# Side-chain swaps at a nanobody interface with UPF0235 protein HVN35_01075

## The starting complex

The starting design was a 126-residue nanobody (VHH) that sat with all three complementarity-determining regions (CDRs) against its target, the UPF0235 protein HVN35_01075 from Methanobacteriaceae. All structures and changes in binding described here were computed, and none was measured experimentally.

Target sequence, possibly a single domain of the protein: MNRVQSTAKGITVNIEVSPNSSKFQITGYNQWRQTLEVKIKAPPSKGKANKEIMKEFSKLTGYETEIVSGHKSRRKTLRINGITEQSFVNILKKLKIDL

Starting nanobody sequence: QVQLVESGGGLVQAGGSLRLSCAVSGRTSSILTVGWFRQAPGKEREFVATINVIIDYELYADSVKGRFTISRDTAKNMVFLQMNSLKIEDTALYYCAVKVNTKGLNVKKAGSYNYWGQGTQVTVSS

Predicted structure:
């Protein structure tokens, strides 16, 4: 339900994934679903898509990212270990994404 | 495969300024983040500042926020730490470090970084 949840280990965030794009991109936030909209390059093969998501969110945020639910779904929950909610919000603002 | 050389350390009075430089060479295209860390005698190496090379996002330790600025010059493969309003407790050996992959990535944790410089000493006197 929450757009971003603070935990002792970092944050969790819900995403919706669109595969087969020309580049990895966080494109927006869906206020109704409370999900980040994410385009990825990988085809819908679940292993390749999940690898790309974890790698690209880790690179972008500076913290190791894991998928904690939705491994076989276009809707996934990520955990970004060690980051604060404020840092994540600020990174998204630098990408012109408002939660 | 990445080499780092720090410079710009020295002796400075409290309230003064120094600018540290980190010259980066080797396989620089793999670098995800560059960090500055410091270690005072008898203490553990602590996070100072980091810059994400993808979007130039800067992050600072609370103890230096507002006083220190990290920046980079991509044409020269240089990273800088501008240190203003220096305090005696800033006395330490300062290291630059780089992270080149996403495994165990945590920009605030020294142990996650792959390559380190030799360090440059900063000594702040009263």

Residues are numbered sequentially along each chain, not by an antibody scheme. The site comprised a target helix running through Ser58, Lys59, Leu60 and Thr61, the following loop of Gly62, Tyr63 and Glu64, and a second helix bearing Asn90, Ile91 and Lys94.

The nanobody's Leu32, in CDR1, rested against target Lys59. In CDR2, Asn52 hydrogen-bonded to the backbone of Lys59 and Leu60, Ile54 and Ile55 covered those two residues respectively, and Tyr57 lay on the second helix. In CDR3, Thr102 met the first helix, while Gly104 to Val107 ran along the target loop, held by backbone hydrogen bonds.

Each variant carried one swap and was compared with the parent sequence, meaning the best design up to that point.

## CDR2 and CDR3 along the first helix and its loop

The CDR2 swap Ile55→Asp was predicted to be severely damaging. Isoleucine had nestled against target Leu60, whereas the aspartate variant could not be placed reliably on the target. A carboxylate is costly to strip of water and offers a leucine little in return, which suggests that this spot needed a nonpolar side chain.

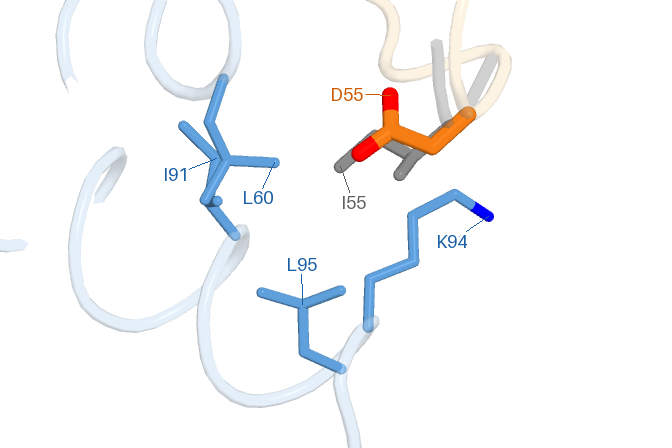
Ile55→Asp laid onto the parent's pose near target Leu60, Ile91, Lys94 and Leu95, with the old side chain gray, the new one orange and target residues blue. In every panel, a dashed line is a polar contact in that particular model; the text goes by what most predictions agree on, which may be fewer bonds.

Asn52→Tyr, also in CDR2, was predicted to do heavy damage. The asparagine had bonded to the backbone of target Lys59 and Leu60, and with tyrosine no dependable binding arrangement emerged. A long, rigid aromatic side chain may have been too large for a position so close to the end of the helix.

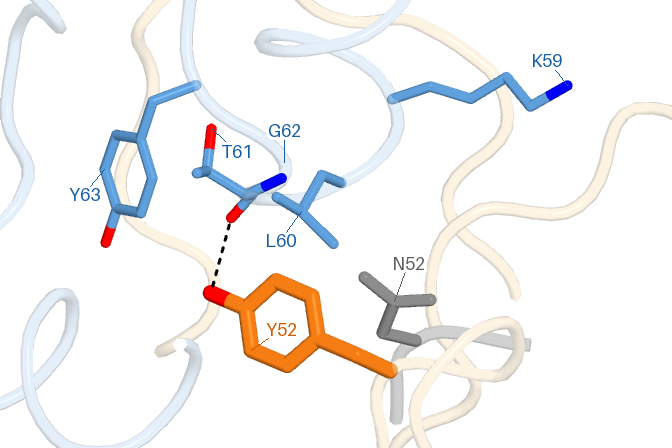
Asn52→Tyr beside target Lys59, Leu60, Thr61, Gly62 and Tyr63.

In CDR3, Gly104→Ser was predicted to be very damaging. Glycine had bonded through its backbone to target Glu64, but the serine variant's position on the target was uncertain. Glycine permits backbone angles and close approaches that other residues disfavor, so even a small side chain might have disturbed this part of the loop.

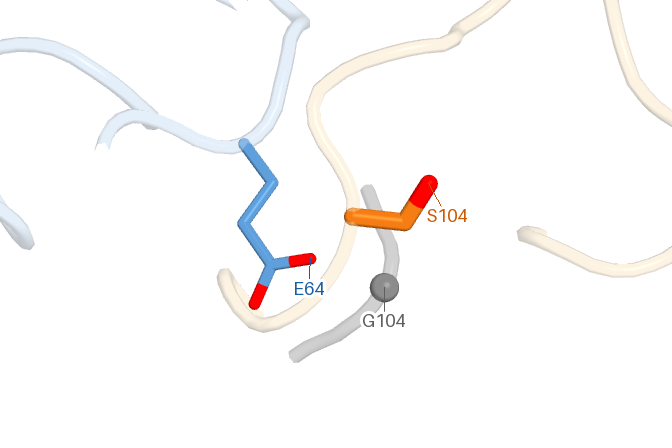
Gly104→Ser laid onto the parent's pose, with target Glu64.

Val107→Tyr, further along CDR3, likewise came out as strongly damaging in the prediction. Valine had paired its backbone with that of target Gly62 and fitted against Gly62 and Tyr63. The variant gave no trustworthy complex from which to read new contacts. Valine's compact, branched shape suits an extended backbone, and the larger ring plausibly crowded the pairing.

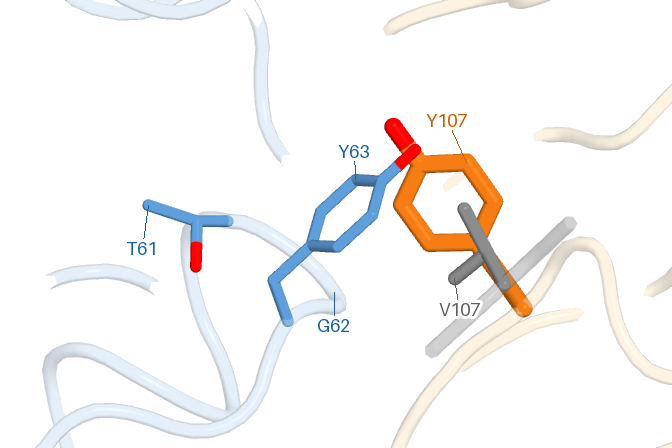
Val107→Tyr with target Thr61, Gly62 and Tyr63.

The CDR2 swap Ile54→His was predicted to be advantageous, and the variant became the parent sequence. Histidine lay against target Lys59 as isoleucine had, while the nanobody's Thr102 lost its contact with that lysine. These contacts did not explain the gain, although a flat, partly polar ring may suit a lysine, with its hydrocarbon stem and charged tip, better than a wholly nonpolar group does.

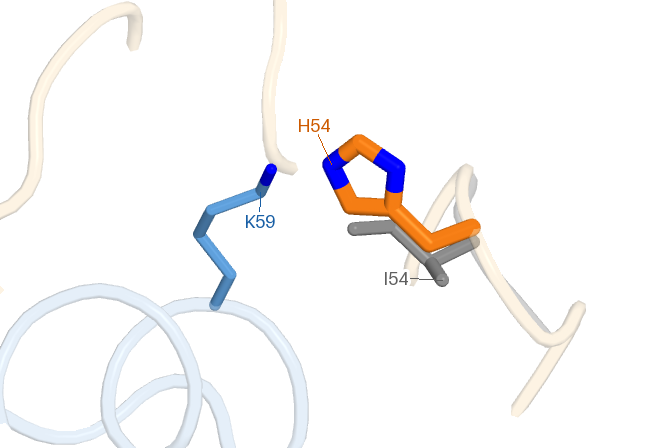
Ile54→His next to target Lys59.

Leu59→Tyr, in the nanobody's CDR2, also had an advantageous predicted effect and was carried forward with His54. Leucine had only grazed target Tyr63 and Ser87. Tyrosine settled against Tyr63 and formed a hydrogen bond to the backbone of Thr61, while the nanobody's Ile55 gained a contact with target Lys94. The benefit probably came from a side chain that offered both an aromatic surface and a hydroxyl with enough reach to meet the backbone.

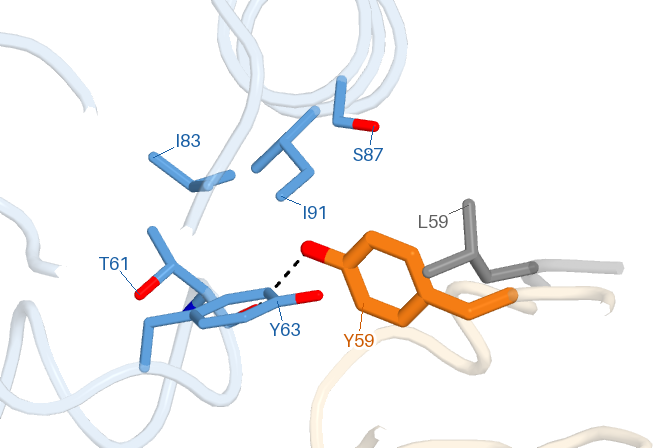
Leu59→Tyr among target Thr61, Tyr63, Ile83, Ser87 and Ile91.

## CDR3 beside target Glu64

Lys103→Met was predicted to be tolerated, with essentially no change, and was not adopted. Both side chains made only glancing contact with target Glu64, and the nanobody's His54 lost its contact with target Lys59 in the variant. Since removing the positive charge had no evident cost, the lysine was probably not forming an important salt bridge with the glutamate.

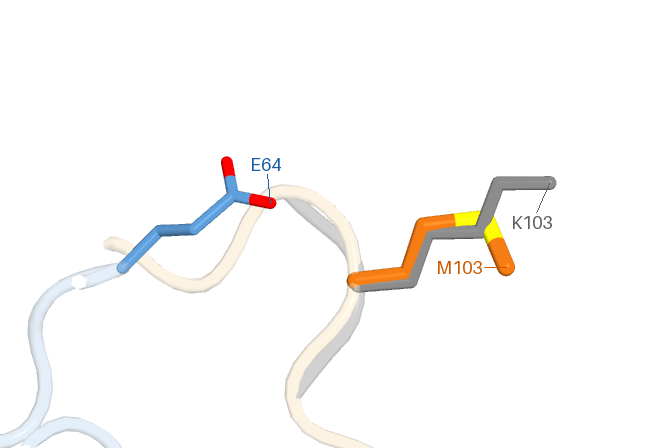
Lys103→Met near target Glu64.

For Gly104→Glu, the prediction was one of severe damage. The parent's backbone bond to target Glu64 could not be traced in the variant, which had no reliable placement. Repulsion between two glutamates might have contributed, but uncharged serine had also been very damaging here. The simpler inference was that the position accommodated side chains poorly.

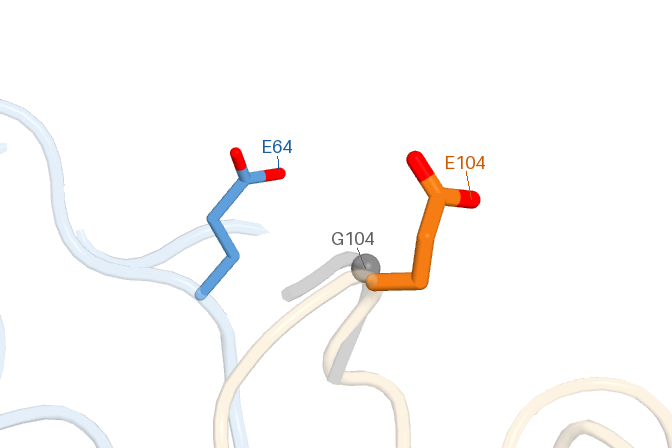
Gly104→Glu near target Glu64.

Leu105→Tyr was predicted to be tolerated but brought no gain, so leucine stayed. Either residue lay against target Ser58, Gly62 and Tyr63 and made a backbone-to-backbone hydrogen bond with Glu64. That bond does not require a particular side chain, and there was apparently room for a ring, though nothing new for it to engage.

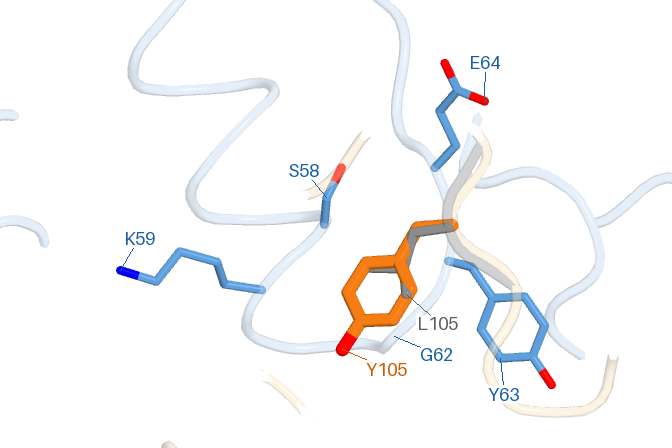
Leu105→Tyr with target Ser58, Lys59, Gly62, Tyr63 and Glu64.

## CDR1 and CDR2 on the two helices

The CDR2 swap Tyr57→His was predicted to be damaging. In the parent, tyrosine spanned target Asn90 and Ile91, whereas histidine reached only Ile91. The nanobody's Asp56 gained a backbone hydrogen bond to target Lys94, and Ile55 lost its contact with the same residue. The smaller, more polar ring seemed to cover the second helix less well, and the new bond did not make up the difference.

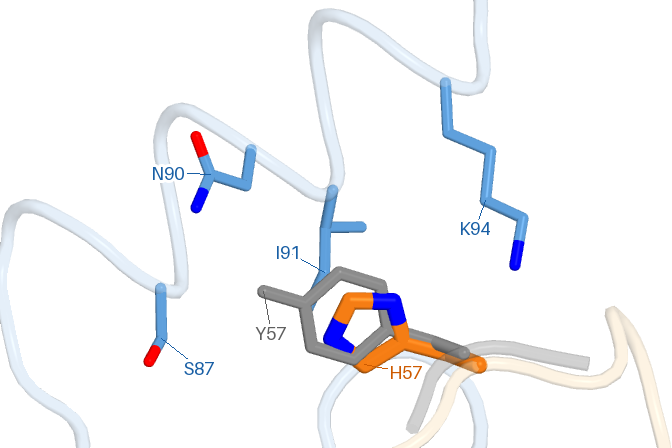
Tyr57→His against target Ser87, Asn90, Ile91 and Lys94.

In CDR1, Leu32→Ser also proved damaging in the prediction. Leucine had leaned on target Lys59, which serine scarcely reached, although the nanobody's Thr102 regained its contact with that residue. The likely cost was the loss of nonpolar surface against the lysine's hydrocarbon stem.

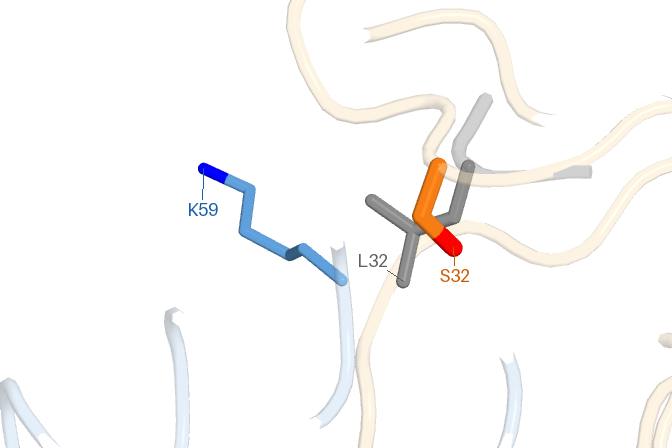
Leu32→Ser beside target Lys59.

Tyr57→Ser was predicted to be far more damaging than the histidine swap at that position. Serine touched target Lys94 but neither Asn90 nor Ile91, and the nanobody's Ile55 again lost its Lys94 contact. The decline from tyrosine through histidine to serine followed side-chain size, suggesting that broad coverage of this helix mattered, particularly over nonpolar Ile91.

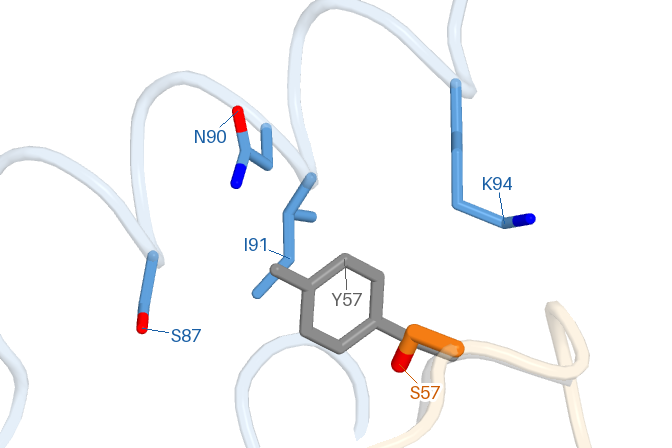
Tyr57→Ser against target Ser87, Asn90, Ile91 and Lys94.

A damaging effect was predicted for Leu32→Phe. Phenylalanine kept leucine's contact with target Lys59, and the only contact lost was that between the nanobody's Ile55 and target Lys94, which left the cause unclear. Because both a smaller and a larger residue had fared worse, leucine's size and shape may have mattered as well as its hydrophobicity.

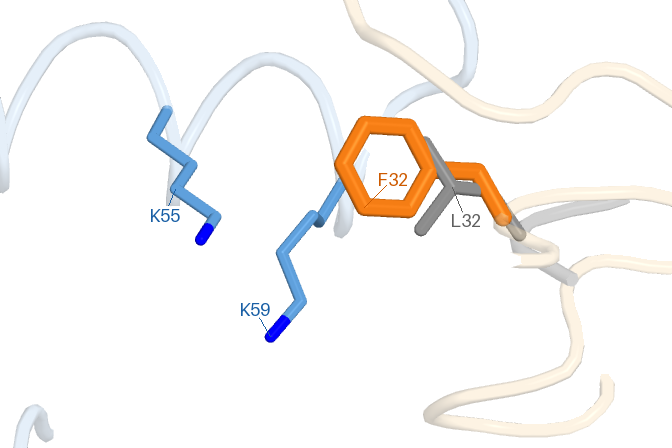
Leu32→Phe with target Lys55 and Lys59.

Asp56→Asn, in CDR2, was predicted to be tolerated, making no appreciable difference, and the parent was retained. Both residues only brushed target Lys94. The swap removed a negative charge while preserving shape, so any attraction between the aspartate and that lysine appeared to contribute little.

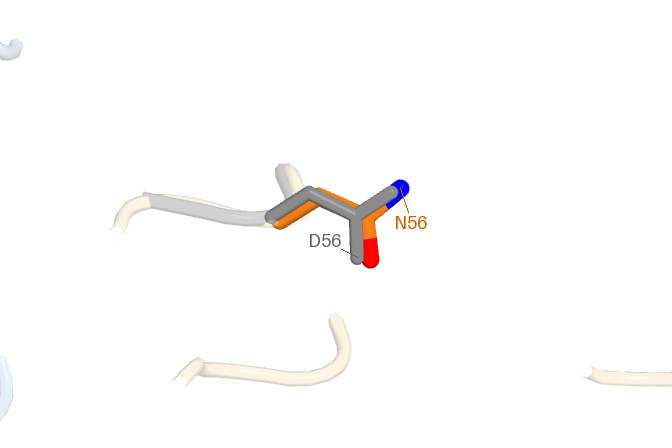
Asp56→Asn, with no target residue close enough to be drawn.

## Around target Ser58 to Tyr63

Asn52→Leu, in CDR2, was predicted to be highly advantageous, and it joined His54 and Tyr59 in the parent sequence. By this stage the asparagine had a backbone partner only in target Leu60. Leucine gave up that hydrogen bond and fitted against Thr61 and Gly62, while the contact with target Lys94 passed from the nanobody's Ile55 to Tyr57. Gly62 has no side chain, which leaves a surface that a nonpolar group can cover closely. Together with the tyrosine result, this suggested a space suited to a medium-sized hydrophobic residue but too tight for a long aromatic one.

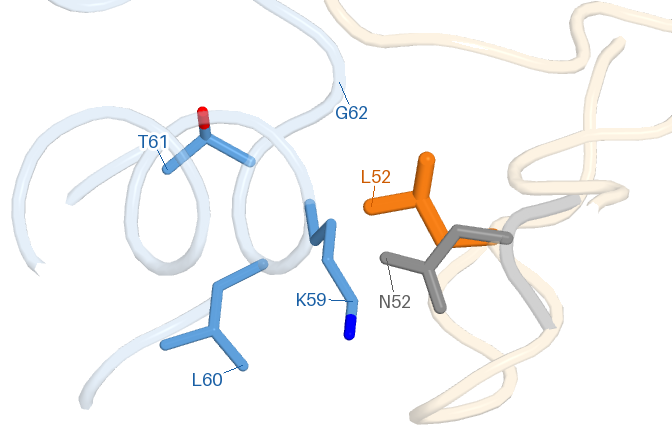
Asn52→Leu beside target Lys59, Leu60, Thr61 and Gly62.

The nanobody swap Tyr59→Val was predicted to be damaging. Tyrosine's hydrogen bond to the backbone of target Thr61 and its contact with Tyr63 both disappeared, and valine made no persistent contact in their place. Like the original leucine, it was presumably too short to bridge the gap.

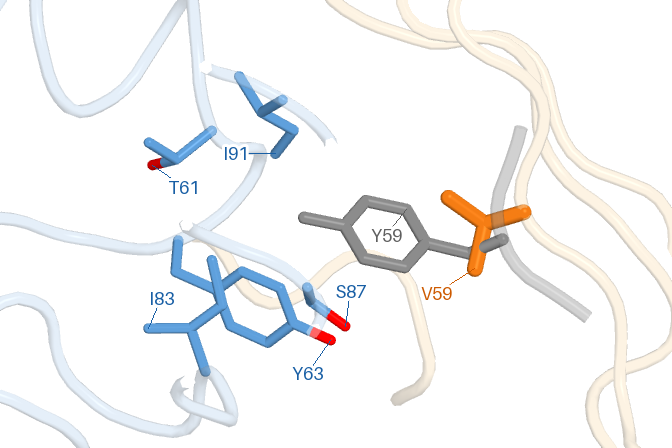
Tyr59→Val among target Thr61, Tyr63, Ile83, Ser87 and Ile91.

At the same position, Tyr59→Arg was strongly damaging by prediction. Yet arginine preserved the bond to the target's Thr61 backbone and the contact with Tyr63, and it added a hydrogen bond to Ser87. The nanobody's Ile55 also regained target Lys94. The contacts therefore did not account for the outcome. One possibility was that confining a flexible, charged side chain near target Ile83 and Ile91 cost more than its bonds returned.

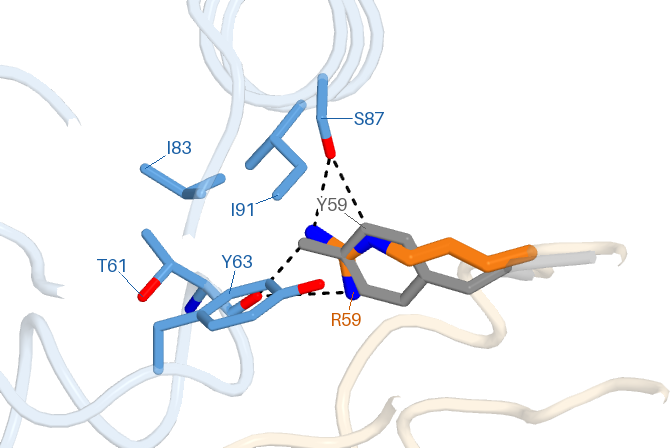
Tyr59→Arg among target Thr61, Tyr63, Ile83, Ser87 and Ile91.

In CDR3, Thr102→Lys was predicted to cause substantial damage. Threonine had been tucked against target Lys55 and Ser58, whereas lysine found no stable partner, and the nanobody's Leu52 lost its contact with target Gly62. A long, positively charged side chain was probably ill suited to a helix face already carrying Lys55 and Lys59.

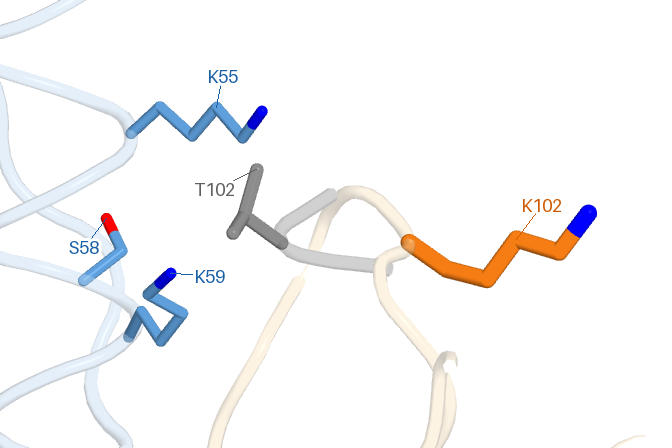
Thr102→Lys facing target Lys55, Ser58 and Lys59.

## The resulting design

The best design overall was Asn52→Leu + Ile54→His + Leu59→Tyr, with all three swaps in CDR2. Its interface was modelled with confidence, and it was predicted to bind far better than the starting nanobody.

Final nanobody sequence: QVQLVESGGGLVQAGGSLRLSCAVSGRTSSILTVGWFRQAPGKEREFVATILVHIDYEYYADSVKGRFTISRDTAKNMVFLQMNSLKIEDTALYYCAVKVNTKGLNVKKAGSYNYWGQGTQVTVSS

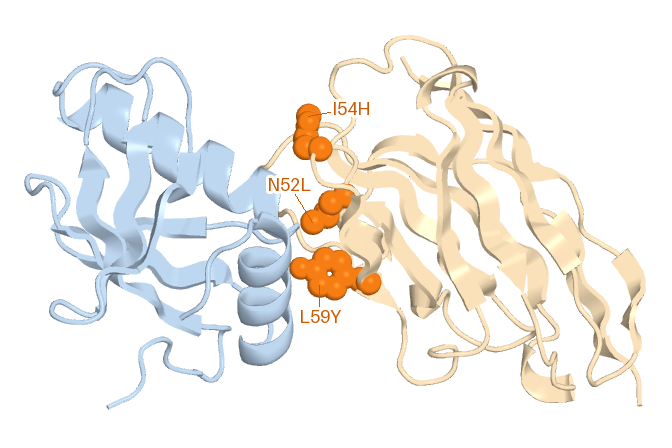
The whole final complex, with the target pale blue, the nanobody pale orange and the side chains that differ from the start shown as orange spheres.

## What the target wants from a binder

The predictions favored close, largely uncharged contacts around the end of the target's first helix. The largest gain came from leucine at nanobody position 52, covering target Thr61 and Gly62. Leucine at 32 and histidine at 54 were the preferred partners for target Lys59, nonpolar isoleucine at 55 suited Leu60, and compact threonine at 102 suited Lys55 and Ser58. Two nanobody tyrosines extended the interface, with Tyr57 covering the second helix and Tyr59 joining the target's Thr61 backbone to its Tyr63 side chain.

Along the target loop from Gly62 to Glu64, the predictions favored keeping CDR3's backbone hydrogen bonds, with glycine at 104 and valine at 107. There was more latitude at 105, which accepted tyrosine, and at the peripheral positions 56 and 103, whose charges could each be removed.

They disfavored the charged residues tried at nanobody positions 55, 59, 102 and 104, aromatic bulk at 32, 52 and 107, and shorter side chains at 32, 57 and 59. Extra hydrogen bonds did not ensure a predicted gain, and the most advantageous swap exchanged one for a close nonpolar fit.